A tryptophan in a surface loop is the most distinctive residue of this site on archaemetzincin from Caldisphaera. Around it lie hydrophobic strand residues and several helical tyrosines, with a few charged side chains nearby. The binder is a 63-residue miniprotein. Every structure and every effect on binding described here is a computed prediction, not a measurement.

The target sequence is: MGNLKIIIQPIGITNAEDVDYLAENLSKSFPFDITIFPVIWSMQPPYGSYNIERMQYNADLINNFLANYYKDYIKDNVYVLGIAGFDGYYEGLNFVFGLANIDLRVATVYTERLKDAGSLNIYKERLLKESIHELGHLFGLGHCKNKGCVMNFSNNLEEVDKKGKDFCEECKLKLKKFKYQLQNQ

The starting binder, which serves as the first baseline, is: MKKDRWFSVLALDEDGELVMVQVSREELDEIMEAAERGEKKTISREDGNYTFPAIPKGFYLRR

Computed backbone of the complex, before any changes:
Amino acid sequence: MGNLKIIIQPIGITNAEDVDYLAENLSKSFPFDITIFPVIWSMQPPYGSYNIERMQYNADLINNFLANYYKDYIKDNVYVLGIAGFDGYYEGLNFVFGLANIDLRVATVYTERLKDAGSLNIYKERLLKESIHELGHLFGLGHCKNKGCVMNFSNNLEEVDKKGKDFCEECKLKLKKFKYQLQNQ
Amino acid sequence: MKKDRWFSVLALDEDGELVMVQVSREELDEIMEAAERGEKKTISREDGNYTFPAIPKGFYLRR
């Protein structure tokens, strides 16, 4: 069992730099080595995933699509992070910034709402924080209330901006346990 | 007409492990042509064969 491996798959129309930025920065927040596999082309979201009345994509359908597409690649140490250039929702919620499905080993981040007038740096920080957050879910973390922890729940952009990009010490210990258990499977 | 640019592309090695393979523009074109037909492309190197995923229609290169 090697290091944790993350395939980063852009979906829809995305900023060309998003995947490269994540590939450069994503692993820095984790207390173990992660190998990033950035995909150089975007995929079209599945036709039936769009909800016309909401003007949003169903995140559960996007996650299932990715899991099926990568079924021959996903193994015990391989996960997929989708970066969607559109707005997402999950049943019962008005929208989501991201969705993780541990059983599928897939998470997605929805970038439409992360955009802000006039600041690429704020967008990049939001993208990084939400990507780390969703990977934290894939690695078994729940939401955390420790001040500034990247696993804090966020209802809006102000809350995303207030949290940090780092895990608190409690979450780091949980991540180390997760990595140890994965290596002993 | 060759470019001196190499592309890092996701593949599986013969053991089924994820790797990034450096490919030329010509190799990238072959991978994408096969993918447009719904086919996986295998490229041979001295250290083994590498299999590249099929790409569904509607994909576009990020750069």

The first variant, V9->A + F59->D, alters a binder strand residue that rests on target W41 and a loop residue that lies against target W41 and M43. Predicted binding after these substitutions is about the same, and the baseline stands. The variant cannot be placed on the target with confidence, so contacts do not explain this tolerance.

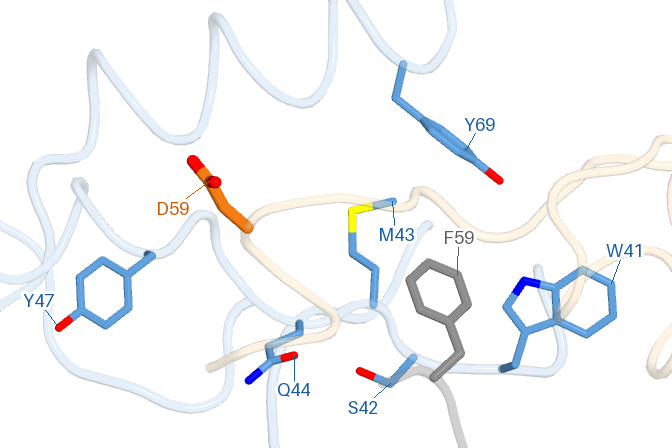
F59->D, laid onto the earlier design's pose, with the old side chain gray, the new one orange and target residues including W41 and M43 blue. Each close-up shows one of several predicted models, with close polar atoms joined by dashes; the text goes by what most predictions agree on, which may be fewer bonds.

A54->S changes a binder loop residue whose backbone hydrogen-bonds to target Y69. It seems that this substitution is inconsequential for modelled binding, and it is not kept. Serine makes the same bond, which presumably depends little on the side chain.

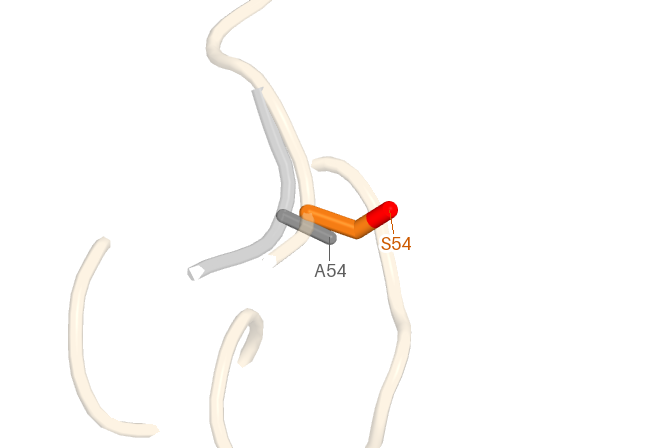
A54->S, with no target residue near enough to be drawn.

Near the binder's C-terminus, R62->L replaces a loop arginine that touches target P10, V19, I40 and W41 and hydrogen-bonds to the backbone of A16. For this variant, computed binding is higher, and it becomes the baseline. Leucine sits against target P10, A16, I40 and W41 and forms a main-chain hydrogen bond with I40, while binder P56 and G58 gain contacts with target M43 and Q44, respectively. A compact, uncharged side chain probably suits this largely nonpolar patch.

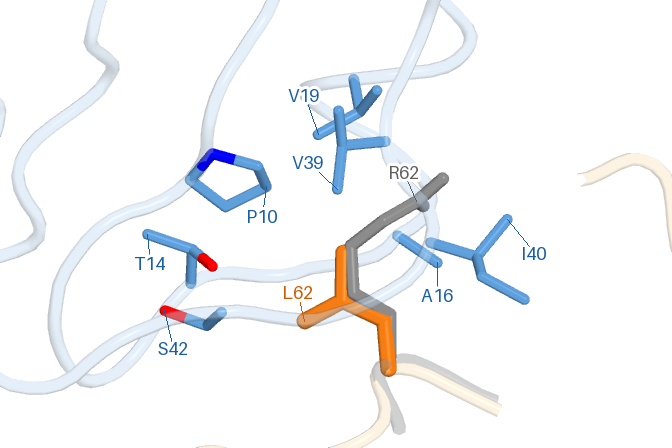
R62->L among target P10, A16, V19 and I40.

E17->Y removes a glutamate in the binder's second strand that forms salt bridges with target K5 and K75. The change decreases predicted affinity and is discarded. Tyrosine finds no lasting contact with the target, suggesting that the negative charge is what serves this position.

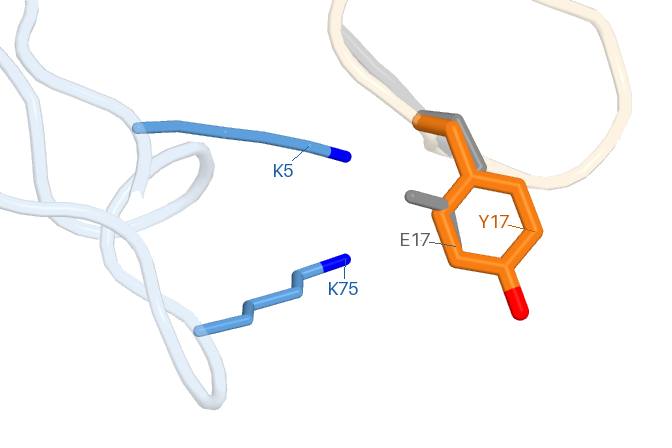
E17->Y beside target K5 and K75.

E17->D + L62->R shortens the same lysine-paired glutamate and restores arginine in place of the leucine on target P10, A16, I40 and W41. The variant shows poorer predicted binding and is set aside. No reliable pose emerges. Undoing the earlier leucine gain could account for the loss, so aspartate cannot be judged separately.

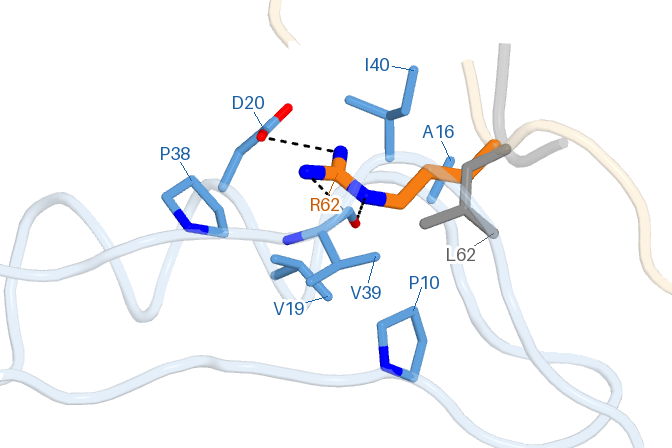
L62->R near target P10, A16, D20 and I40.

Also in the binder's second strand, M20->R replaces a methionine lying against target F37. The computed outcome for engagement of the target is a loss, and methionine stays. Arginine still touches F37 and adds a hydrogen bond to the backbone of target I36, but binder P53 loses contact with target W41. The new bond may not repay that loss or the cost of burying part of a charged side chain.

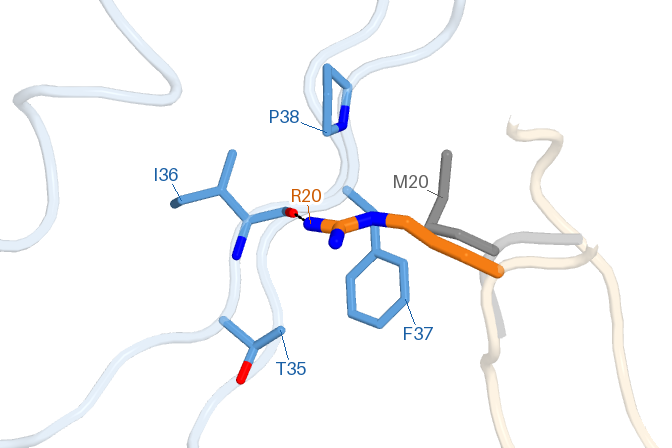
M20->R alongside target I36, F37 and P38.

L10->D puts an acid in the binder's first strand, where leucine meets target I7 and F37. Predicted binding after this substitution is far weaker, and the baseline is unchanged. The variant's placement is uncertain, but a carboxylate would be expected to give up water on this hydrophobic surface without finding a compensating partner.

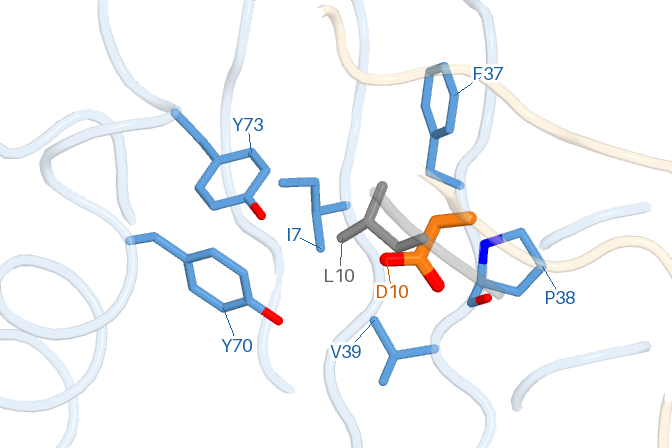
L10->D with target I7, F37, V39, Y70 and Y73.

L62->M exchanges the binder leucine on target P10, A16, I40 and W41 for a longer, more flexible residue. Placed in the baseline, it appears to make little difference to computed binding, so leucine remains. Methionine preserves those contacts and the main-chain bond to I40, and also reaches target T14, N15 and S42. Touching these polar neighbors apparently adds little.

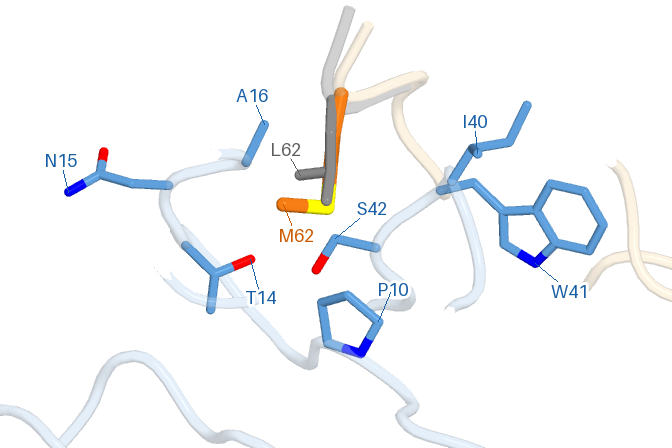
L62->M surrounded by target P10, T14, N15, A16, I40 and W41.

One position earlier in the binder loop, L61->A trims a leucine that leans on target I40. For this variant, predicted binding is lower, and it is not retained. Alanine only grazes target I40 and W41, and is probably too short to cover the nonpolar surface that leucine shields.

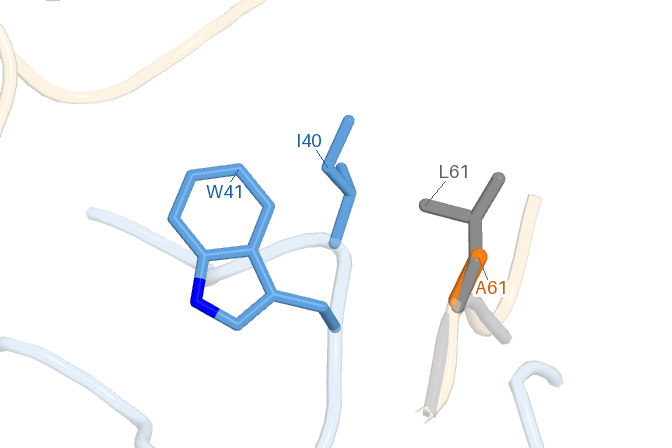
L61->A next to target I40 and W41.

F7->H + F59->L replaces two binder phenylalanines, the first a strand residue in marginal contact with target I40, the second a loop residue resting on target W41. Together the changes decrease modelled affinity, and both are dropped. H7 remains marginal, L59 touches target W41 and M43, and binder G58 loses its backbone hydrogen bond to target Q44. That loss may contribute, but neither substitution is isolated, and F59 was replaced in the first variant without evident cost.

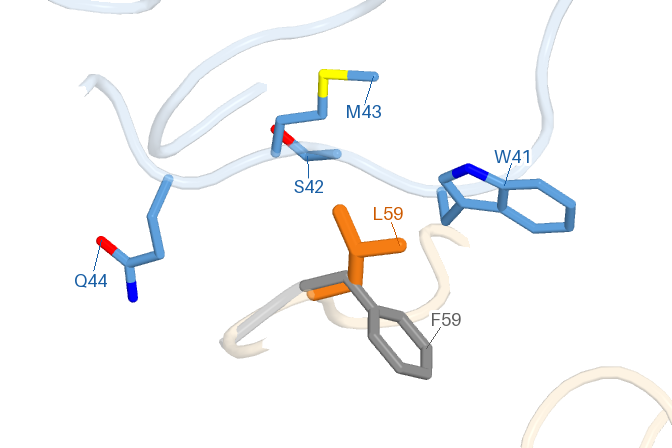
F59->L near target W41, M43 and Q44.

L10->I moves the branch point of the binder strand residue that contacts target I7 and F37. The variant shows far better predicted binding and becomes the baseline. Isoleucine keeps both contacts and adds target V39, W41 and Y70, while binder L18 and A54 gain backbone hydrogen bonds to target K5 and Y69, respectively. Beta-branched residues favor strands, and this shape seems to fit the hydrophobic center of the site more fully.

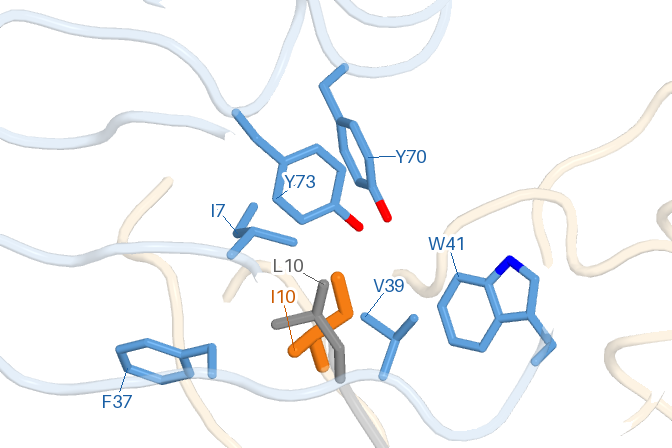
L10->I amid target I7, F37, V39, W41 and Y70.

P53->Y places a large aromatic residue in a binder loop where proline touches target W41, Y69 and Y73. The predicted outcome is a large loss, and proline is kept. Tyrosine lies against target D72 and Y73, with a backbone hydrogen bond to the latter. However, neither it nor binder I10 contacts target W41, and the salt bridge from binder K40 to target D72 disappears. Added bulk, or the loss of proline's rigidity, likely disturbs the surrounding fit.

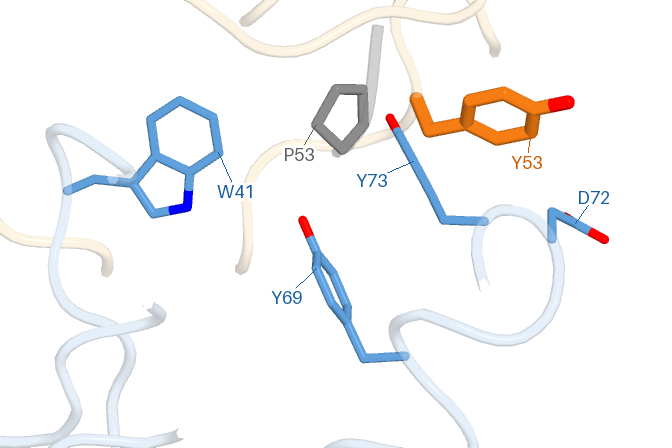
P53->Y with target W41, Y69, D72 and Y73.

I10->M substitutes an unbranched chain for the binder isoleucine that spans target I7, F37, V39, W41 and Y70. Computed binding after this change is far weaker, so isoleucine stays. Methionine retains all of these partners except W41, and binder L18 no longer lies against target K5. Since leucine also fares much worse than isoleucine, shape appears to matter here beyond hydrophobicity alone.

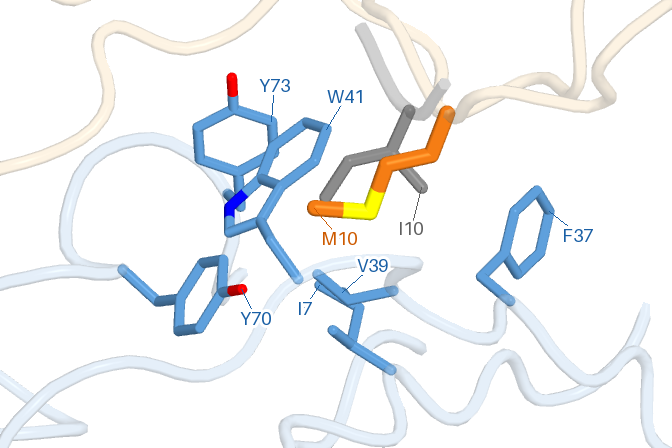
I10->M facing target I7, F37, V39, W41 and Y70.

L18->M alters a residue of the binder's second strand that nestles among target K5, I7, F37 and Y73 and makes a backbone hydrogen bond to K5. The substitution seems unfavorable to modelled binding and is not adopted. Methionine keeps these interactions and adds target V78, but binder I10 trades target V39 and W41 for Y73. The longer reach may come at the expense of packing nearer the center.

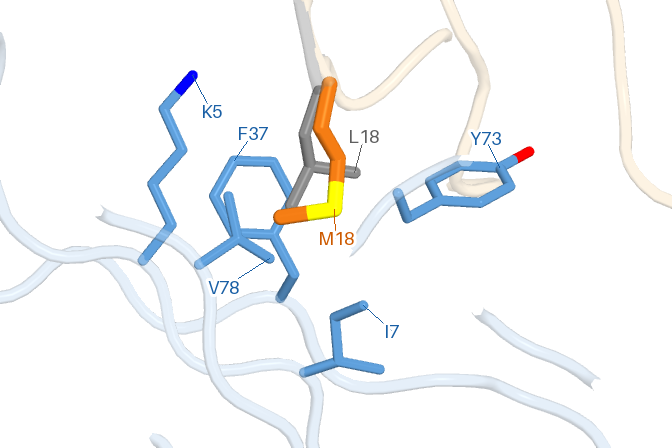
L18->M among target K5, I7, F37, Y73 and V78.

Y60->V shrinks a binder loop tyrosine that, in the current baseline, only brushes target I40. For this variant, predicted binding is higher, and it becomes the baseline. Valine forms a main-chain hydrogen bond with target S42, as tyrosine did in the starting design. The smaller side chain plausibly lets the two backbones pair again.

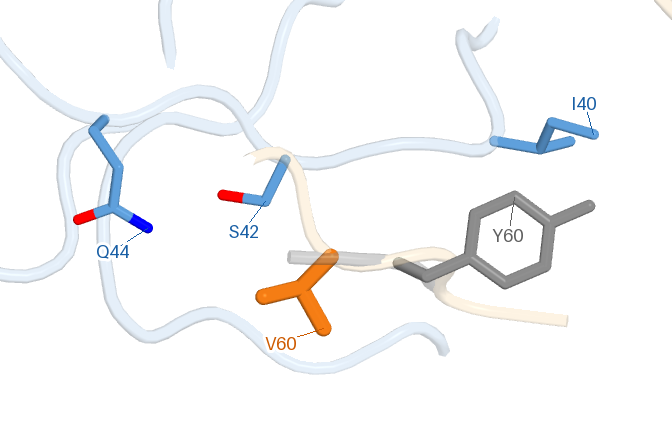
Y60->V beside target I40, S42 and Q44.

A35->S + A54->I changes a binder helix residue with no persistent target contact and the loop residue whose backbone bonds to target Y69. The pair increases computed affinity, and both substitutions enter the baseline. S35 still makes no stable contact and I54 keeps the same bond, so the contacts do not explain the gain, and neither change can be credited alone.

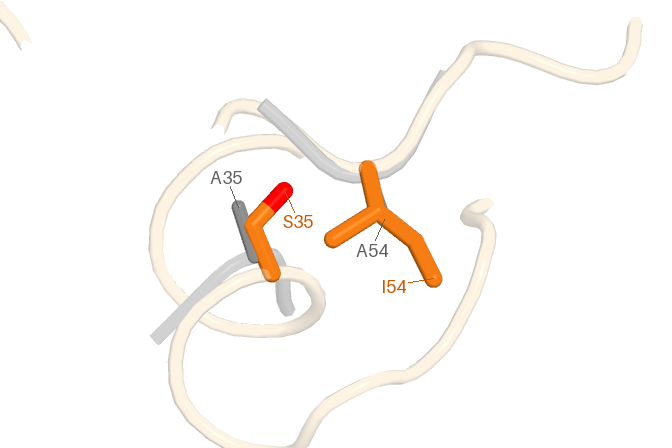
A54->I and A35->S, with no target residue close enough to be shown.

L18->Q introduces a polar amide where the binder's leucine meets target K5, I7, F37 and Y73. The variant shows far poorer predicted binding and is rejected. Glutamine hydrogen-bonds to target K5 and the backbone of Y73 and touches F37, Y73 and V78, but no longer I7. Binder I10 meanwhile shifts from target V39 and Y70 toward I7 and Y73. The polar bonds seem a poor exchange for leucine's nonpolar fit.

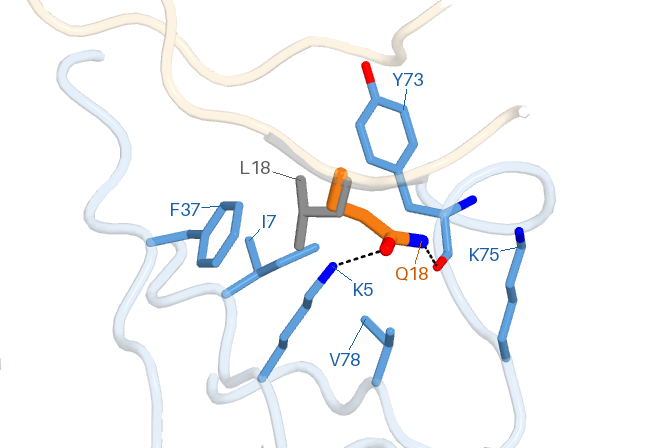
L18->Q with target K5, I7, F37, Y73 and V78.

K40->E + L61->N reverses the charge of a binder loop lysine paired with target D72 and puts a polar residue in place of the leucine on target I40. The modelled outcome for engagement is a loss, and the baseline holds. Binder E40 now sits near the like-charged D72, while N61 makes a main-chain hydrogen bond with target I40 in place of leucine's packing. Repulsion and lost hydrophobic cover could both contribute, though their shares cannot be separated.

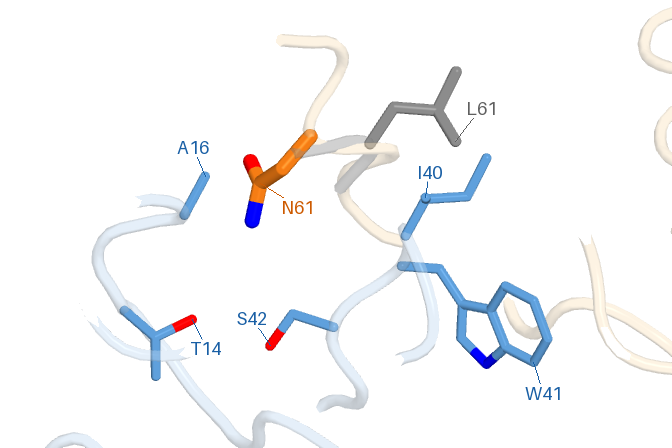
L61->N near target A16, I40, W41 and S42.

The best design overall carries L10->I + A35->S + A54->I + Y60->V + R62->L. It is predicted to bind far better than the starting binder, and its interface is modelled with confidence.

Its sequence is: MKKDRWFSVIALDEDGELVMVQVSREELDEIMEASERGEKKTISREDGNYTFPIIPKGFVLLR

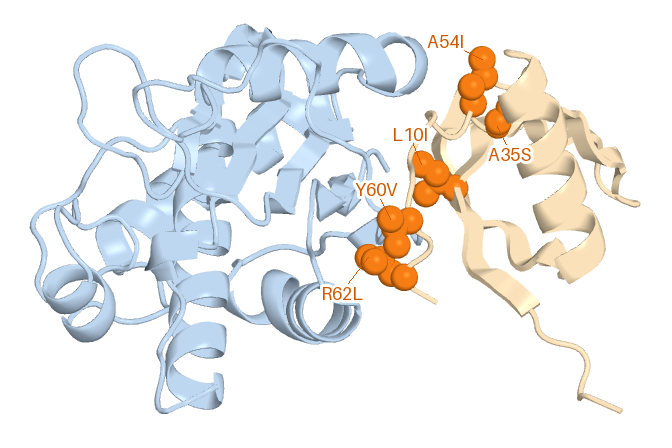
The final complex, with the target pale blue, the binder pale orange and the side chains that differ from the start shown as orange spheres.

The predictions favor a binder that covers target W41 and the adjoining I7, F37, V39, Y70 and Y73 with closely fitted nonpolar side chains. Among the residues tried, these are isoleucine at binder position 10, leucine at 18, methionine at 20 and proline at 53. Along the target loop from I40 to S42, they favor valine at binder position 60, leucine at 61 and leucine or methionine at 62, combining hydrophobic cover with main-chain hydrogen bonds. Binder E17 and K40 supply charges complementary to target K75 and D72, although the evidence for K40 comes from a paired change, and S35 and I54 are likewise supported only together.

The same predictions argue against charged or polar residues at binder positions 10, 18 and 20, a bulky aromatic at 53, a shortened side chain at 61 and removal of the charge at 17. They also disfavor methionine at 10 and 18, where this target appears to need a particular branched shape as well as a hydrophobic surface.